The target is the XisI protein from the Terrabacteria group.

Target sequence: MEQIERYRQIIRQMIETYAAIRPSRGEIEIETIFDAGNDHYELIYSGWNGPYRIHGSVLHVDIRNGKVWIQHDGTEDGIAEELVDAGIPREHIVLAFKPPAIRPHTDFAVA

Starting nanobody, numbered sequentially along its chain: DVQLQASGGGSVQAGGSLRLSCVASQNVSSFLSVGWYRQVPGSQRERVALILGDIINYAGSVEGRFTISRDNAKNSIYLQMNNLKPEDSAVYYCRAKRYRRYWGQGTQVTVSS

This is the structural model for those sequences.
């Protein structure tokens, strides 16, 4: 229980630090969606670059069965090691954006 | 485009103190996270301390003895190391992250008993 609350704090802080970075192009709104009741944590870009619609997930992190599931990671260097360094054990992080067959070849959890 | 210059290492007897400093280039206005890592020969680099927003995380072996801080006006990151032990001997590296990771040059810390 206290461990999961610690994970929530780390995930929120991670997403909020990325939300503080403004994209260099377009008229982009940076939106965070934190659904603690179901443990869904999102960073969304929404807006326009000229005639082109910009709408998409930058980060999507869930907590599921006591583990942190990175459902989408649009950052250049990835957030998994950042979460480890912030205090989440590798065995509690799932690289959910990778096919299950690949996950055993990483240092992270399979599920 | 970000350069990190680490300093403050040296030799000290067990129980002593050292303060490591890391100065970032003036082209960086902010970092998402900053930290200190250390490495002994033949081992992987390990996290000593990390600042991520309001979260500060220490390795268990240094908690209570080391303090990480930063001074954004000076683009500087510090590690105050108190009550040093021989097992703290290592090369210490500062790291900063914005979109990508930037590493400083190592600074050697040697603690003799």
């Amino acid at each position: 229980m206290e461990q999961i609350e610690r994970y929530r704090q780390i995930i929120r802080q991670m997403i909020e630090t990325y939300a503080a970075i403004r994209p260099s192009r377009g008229e982009i709104e940076i939106e965070t969606i934190f659904d603690a009741g179901n443990d869904h944590y999102e960073l969304i870009y929404s807006g326009w670059n000229g005639p082109y619609r910009i709408h998409g997930s930058v980060l999507h992190v869930d907590i599921r069965n006591g583990k942190v599931w990175i459902q989408h990671d649009g950052t250049e260097d990835g957030i998994a090691e950042e979460l480890v360094d912030a205090g989440i054990p590798r065995e509690h992080i799932v690289l959910a954006f990778k096919p299950p067959a690949i996950r055993p070849h990483t240092d992270f959890a399979v599920a | 485009d970000v350069q990190l210059q680490a300093s403050g290492g040296g030799s000290v007897q067990a129980g002593g103190s050292l303060r490591l400093s890391c100065v970032a280039s003036q082209n960086v206005s902010s970092f998402l996270s900053v930290g200190w890592y250390r490495q002994v020969p033949g081992s992987q680099r390990e996290r000593v301390a990390l600042i991520l927003g309001d979260i500060i995380n220490y390795a268990g072996s240094v908690e209570g003895r080391f303090t990480i801080s930063r001074d954004n006006a000076k683009n500087s990151i510090y590690l105050q190391m108190n009550n040093l032990k021989p097992e703290d001997s290592a090369v210490y590296y500062c790291r900063a992250k914005r979109y990508r990771r930037y590493w400083g040059q190592g600074t050697q810390v040697t603690v003799s008993s």

All structures and effects on binding described here are computed estimates, and none has been tested by experiment.

What does L52F do in the binder's CDR2 loop, where Leu52 rests against the target's Met14?

Predicted affinity is about the same, so the starting design remains the reference, the best design so far, from which each candidate is made. Phe52 reaches the target's Ile10, Met14, Glu82 and Ala86, and the binder's Leu32 and Asp54 gain contacts too. Its Leu50 and Asn57, however, lose their packing against target Ala86, so the gains and losses may cancel.

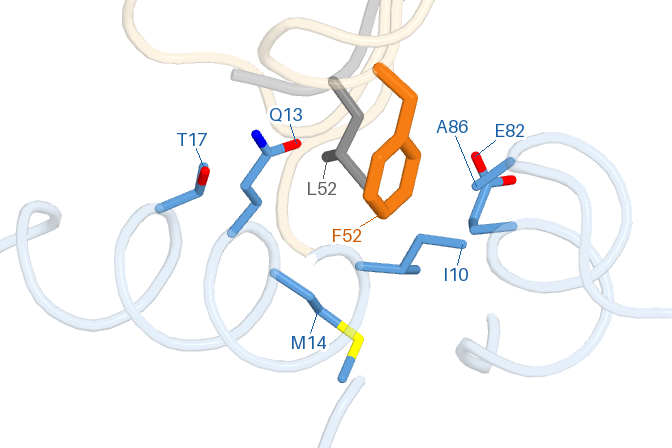
L52F, with the old side chain in gray, the new one in orange, and target residues including Ile10, Met14, Glu82 and Ala86 in blue. Throughout, dashed lines are the polar contacts of just the one model drawn; the text follows the consensus of the predictions, so the two can differ.

How does I55E fare, given that Ile55 in CDR2 lies against Gln9 and Gln13 of a target helix?

This candidate is expected to be a much weaker binder, and it cannot be placed reliably on the target. Glutamate probably gives up useful nonpolar packing along the glutamine side chains while bringing a charge that is costly to bury.

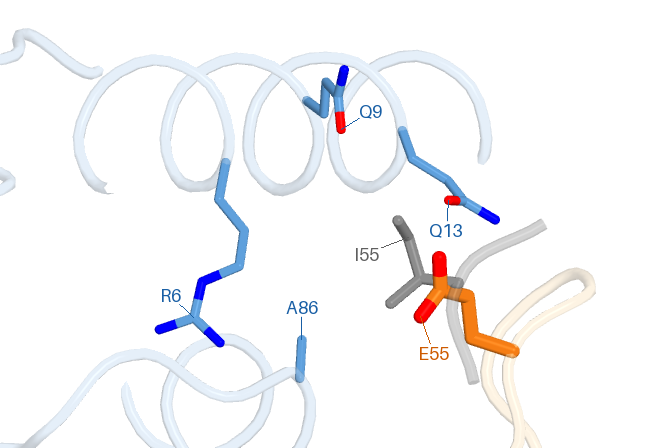
I55E beside the target's Arg6, Gln9, Gln13 and Ala86.

What if L52Y is paired with Y99R in CDR3, changing the residues that touch the target's Met14 and Ile21, respectively?

The pair ranks far worse than the reference and yields no dependable model of the complex. Since phenylalanine is tolerated at 52, tyrosine's extra hydroxyl may sit badly in a nonpolar spot, but the arginine could also be responsible.

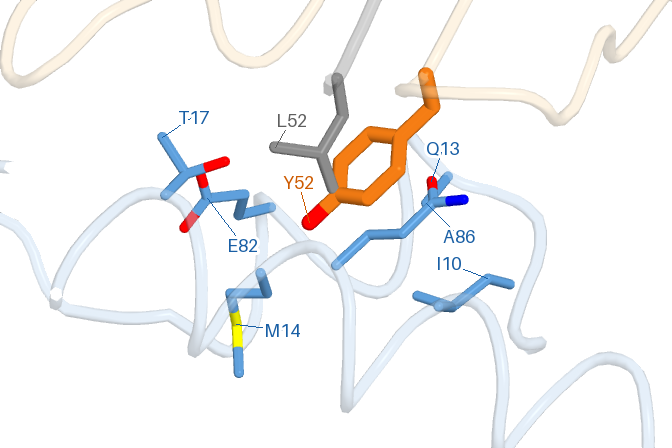
L52Y among target residues including Ile10, Met14, Glu82 and Ala86.

What is the effect of D54N, when Asp54 in CDR2 hydrogen-bonds through its backbone to the target's Gln13?

The modelled interaction is essentially unchanged, and the reference keeps aspartate. Asn54 makes the same bond, as one would expect of a contact that does not use the side chain.

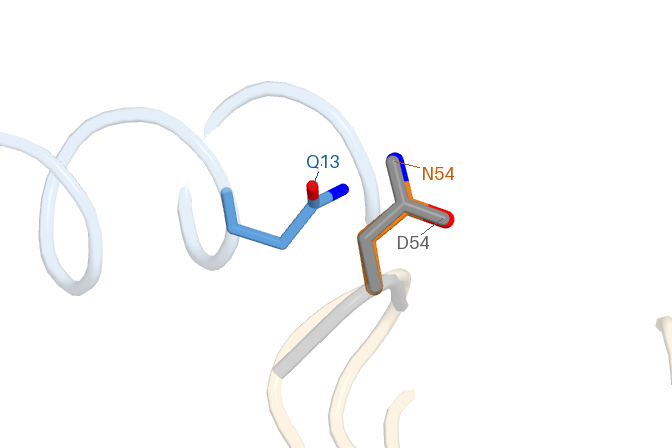
D54N next to the target's Gln13.

What follows from I56D, at a CDR2 isoleucine that only grazes the target's Arg6?

Predicted affinity is lower, and the binder's placement becomes uncertain. So faint a contact does not explain the loss. One possibility is that Ile56 supports the shape of its own loop in a way that aspartate cannot.

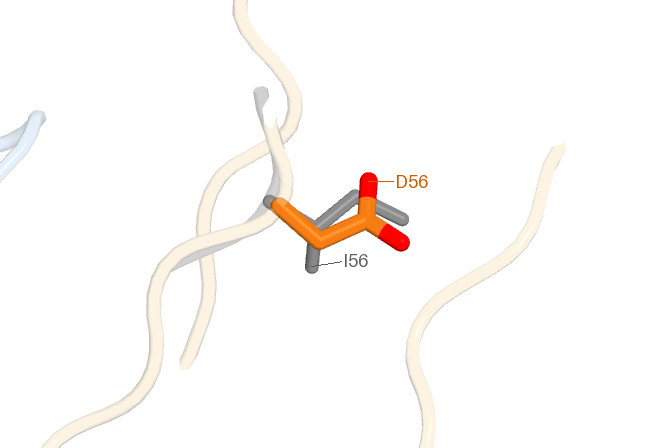
I56D, with no target residue near enough to be drawn.

What happens when L52Q and Y99N put amides in place of the leucine on target Met14 and the tyrosine on target Ile21?

The modelled interaction gets much weaker, with no trustworthy arrangement of the two proteins. A polar glutamine is plausibly a poor partner for methionine, which would fit the tolerance of leucine and phenylalanine at 52. The two swaps come together, though, so their shares are unknown.

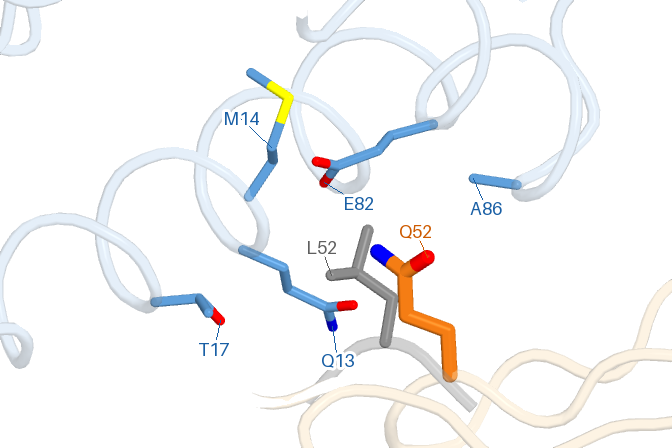
L52Q with the target's Gln13, Met14, Thr17, Glu82 and Ala86.

How does a candidate with S33D and R98K compare, where Ser33 in CDR1 brushes the target's Glu82 and Arg98 in CDR3 brushes its Ile21?

It ranks worse. Lys98 keeps the same marginal contact, while Asp33 sets a negative charge close to target Glu82. Repulsion between the two acids is the likelier cause, although neither swap is tested alone.

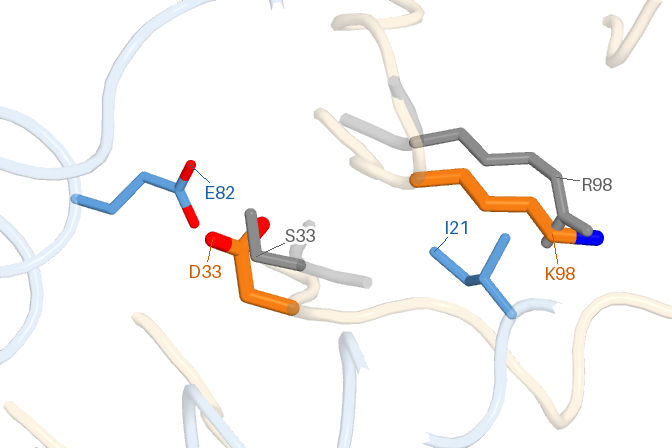
R98K and S33D near the target's Ile21 and Glu82.

What about I55P, at the isoleucine that lies along the target's Gln9 and Gln13?

Predicted affinity is far lower, and the complex is too uncertain to read contacts from. Proline has a shorter reach than isoleucine and restricts the backbone, so it may both lose the packing and distort CDR2. Taken with the glutamate result, this suggests that the isoleucine's nonpolar bulk matters.

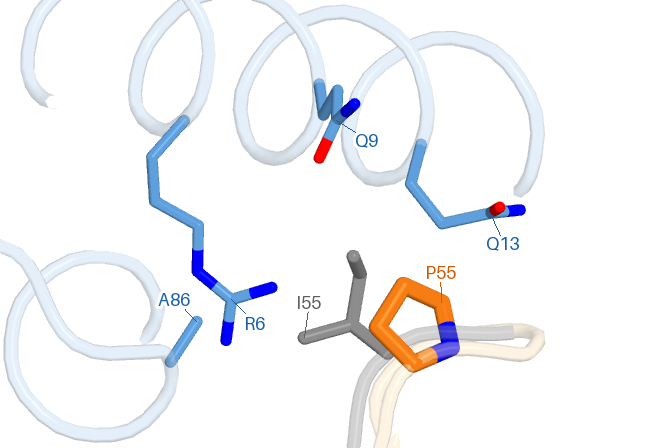
I55P laid onto the earlier design's pose, beside the target's Arg6, Gln9, Gln13 and Ala86.

What comes of R98S, which shortens the CDR3 arginine at the edge of the target's Ile21?

The candidate ranks about level with the reference and is not carried forward. Ser98 has no lasting contact with the target, which suggests that neither arginine's length nor its charge contributes much in this design.

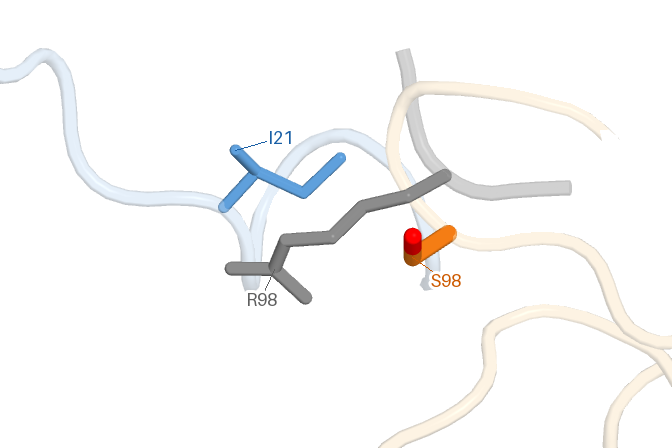
R98S near the target's Ile21.

How does R95H turn out, given that Arg95 in CDR3 forms salt bridges with the target's Glu82 and Asp85?

A weaker binder is expected, and its position on the target is unresolved. Histidine is shorter than arginine and mostly uncharged at neutral pH, so it probably cannot engage both acids on this helix.

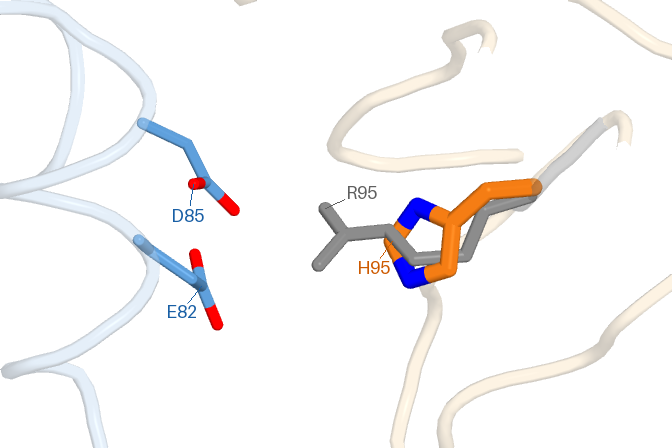
R95H with the target's Glu82 and Asp85.

What does Y99G do, removing the binder's aromatic ring that rests on target Ile21?

Predicted affinity hardly moves, and the reference stays as it is. Gly99 makes only a glancing contact with target Asp77. The ring apparently adds little on balance, or the extra freedom of a glycine backbone makes up for its loss.

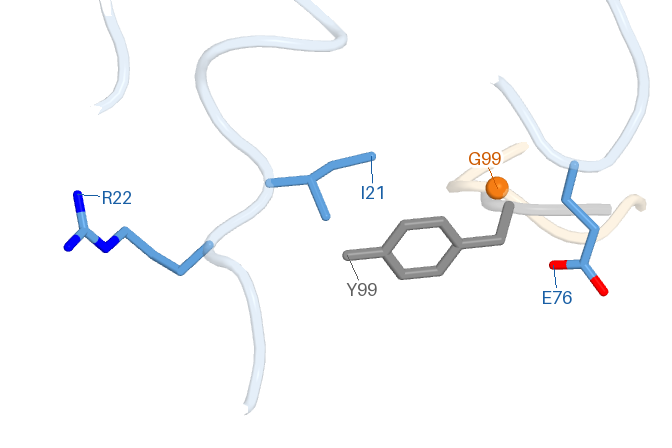
Y99G beside the target's Ile21, Arg22 and Glu76.

And R98I, at the arginine that just reaches the target's Ile21?

The modelled interaction gets weaker, and no reliable binding geometry emerges. Lost contacts do not explain this, since serine is tolerated here. Isoleucine branches close to the backbone and may favor a less suitable shape for CDR3.

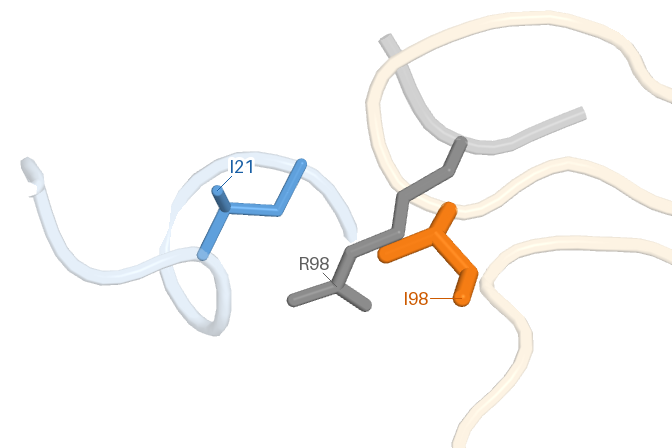
R98I near the target's Ile21.

What results from combining D54K and Y99T, where Asp54 bonds through its backbone to target Gln13 and Tyr99 leans on target Ile21?

This candidate ranks better and becomes the reference, with both swaps carried forward. Lys54 keeps the backbone bond and also lies against Gln13, while Thr99 lightly touches the target's Glu76 and Asp77. Nearby, the binder's Lys97 gains a hydrogen bond to the backbone of target Gly78, and its Arg101 loses a salt bridge to target Glu82.

Lysine's long chain may supply useful packing, and its charge may suit a site rich in acids. Threonine may instead let CDR3 settle closer to the target's loop. Neither swap is isolated, so neither can take the credit.

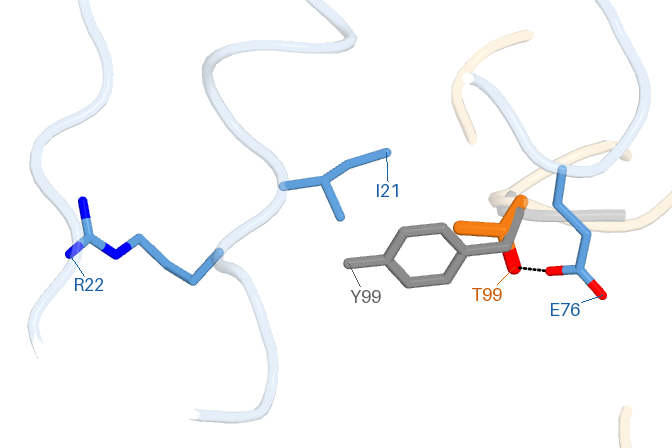
Y99T beside the target's Ile21, Arg22 and Glu76.

How do S33Q and G53H fare, now that the binder's Ser33 hydrogen-bonds to target Glu82 and its Gly53 skims target Gln13 and Thr17?

Predicted affinity is much lower than for the new reference, and the binder finds no convincing placement. Both swaps enlarge small residues close to the target's helices, so crowding is a reasonable guess. Losing serine's hydrogen bond or glycine's flexibility in CDR2 could also contribute.

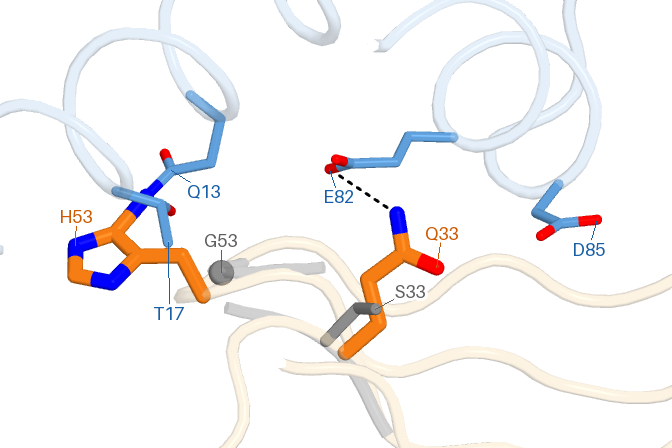
G53H and S33Q with the target's Gln13, Thr17, Glu82 and Asp85.

What is the effect of L50S, at a CDR2 leucine that sits against the target's Asp85 and Ala86?

The candidate is expected to be a stronger binder, so Ser50 joins Lys54 and Thr99 in the reference. The serine hydrogen-bonds to the backbone of Asp85, and the binder's Leu52 takes up contact with Ala86. Its Lys97 also gains a salt bridge to target Glu82 and its Thr99 meets target Tyr18, while Ser33 and Lys54 lose their hydrogen bonds to the target.

Backbone carbonyls near the end of a helix often lack partners, so a small hydroxyl side chain may suit this spot better than leucine does. The shifts in its neighbors may help as well.

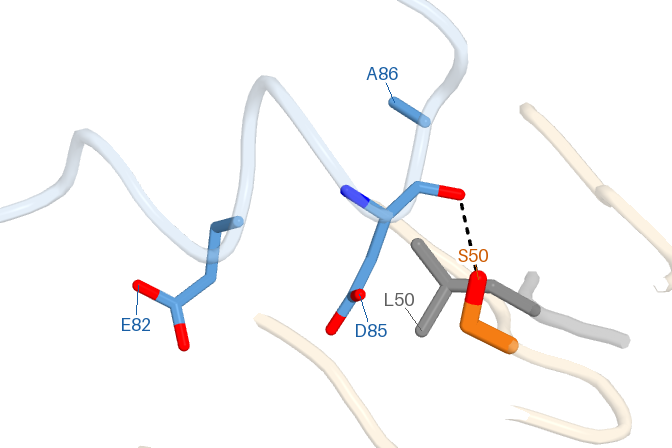
L50S with the target's Glu82, Asp85 and Ala86.

What happens with K97M, when Lys97 in CDR3 lies against target Glu82, forms a salt bridge with it and hydrogen-bonds to the backbone of target Gly78?

The modelled interaction gets stronger, and Met97 is added to the reference. It gives up both polar bonds but packs against the target's Thr75 and Glu82. The binder's Ser33 regains its hydrogen bond to Glu82, Arg98 settles on target Ile21, and Thr99 adds contact with target Thr75.

Methionine offers a flexible chain like lysine's without a charge that must shed water to enter the interface. That saving, along with the extra packing of CDR3, may outweigh the salt bridge, especially as the binder's Arg95 still pairs with the same glutamate.

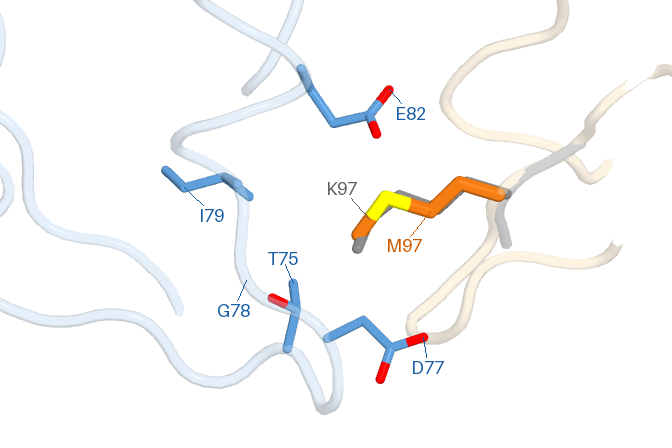
K97M among the target's Thr75, Asp77, Gly78, Ile79 and Glu82.

How does R100K compare, where Arg100 in CDR3 rests on the target's Glu76 and Asp77 and forms a salt bridge with Glu76?

There is no appreciable change in predicted affinity, and the reference retains arginine. Lys100 touches both acids but lacks the salt bridge. That particular bond seems to add little, at least while a long, positive side chain remains nearby.

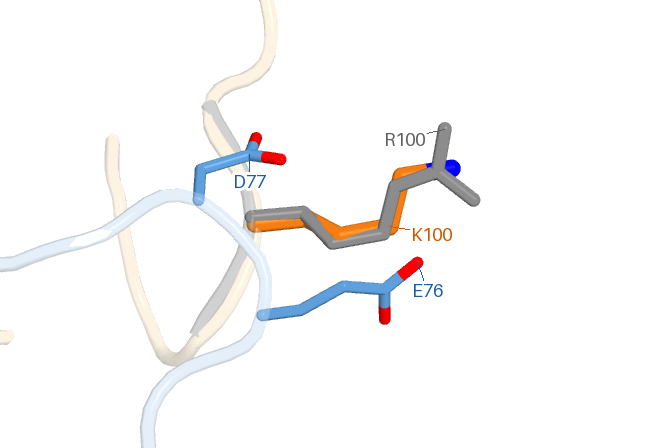
R100K next to the target's Glu76 and Asp77.

What about S33R with R101L, given that Ser33 hydrogen-bonds to target Glu82, while Arg101 in CDR3 forms a salt bridge with that acid, lies against target Asp77 and hydrogen-bonds to target Asp77 and Gly78?

The pair ranks far worse and gives no credible model of the complex. Leucine cannot reproduce arginine's salt bridge or its side-chain bonds to the target's backbone. Arginine at 33 may be too large despite its complementary charge, and either swap or both could account for the loss.

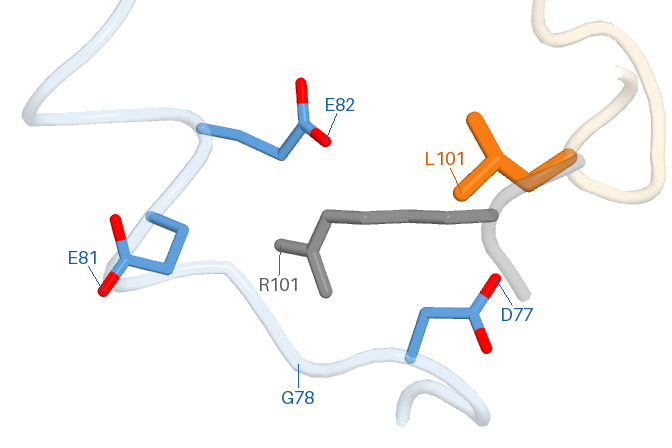
R101L with the target's Asp77, Gly78, Glu81 and Glu82.

The best design overall carries D54K, Y99T, L50S and K97M. It ranks far better than the starting nanobody, and its interface is predicted with confidence.

Final sequence: DVQLQASGGGSVQAGGSLRLSCVASQNVSSFLSVGWYRQVPGSQRERVASILGKIINYAGSVEGRFTISRDNAKNSIYLQMNNLKPEDSAVYYCRAMRTRRYWGQGTQVTVSS

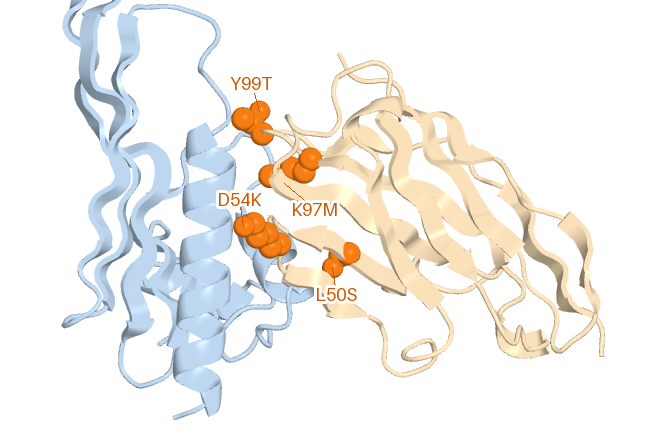
The whole final complex, with the target in pale blue, the binder in pale orange and the side chains that differ from the start as orange spheres.

What, then, does this target want from a binder?

The predictions favor positive and hydrogen-bonding partners around the target's Glu82 and Asp85. The binder's Arg95 bridges both, and Ser33 and Arg101 also engage Glu82. Framework residues Tyr37 and Arg47 meet Asp85, while Ser50 and Asn57 bond to its backbone. CDR3 residues 99 to 101 follow the target's acidic loop at Glu76 and Asp77, partly through backbone hydrogen bonds. Charge is not favored everywhere, since methionine does better than lysine at binder position 97.

Along the target helix from Gln9 to Tyr18, the models favor nonpolar packing from the binder's Leu32, Ile55 and either leucine or phenylalanine at 52. Binder positions 54, 99 and 100 allow some variation, and 98 accepts serine.

The predictions argue against glutamate or proline at 55, aspartate at 56, histidine at 95 and isoleucine at 98. With less certainty, because the evidence comes from paired swaps, they also disfavor polar groups at 52, acidic or bulky side chains at 33, histidine in place of Gly53 and leucine in place of Arg101.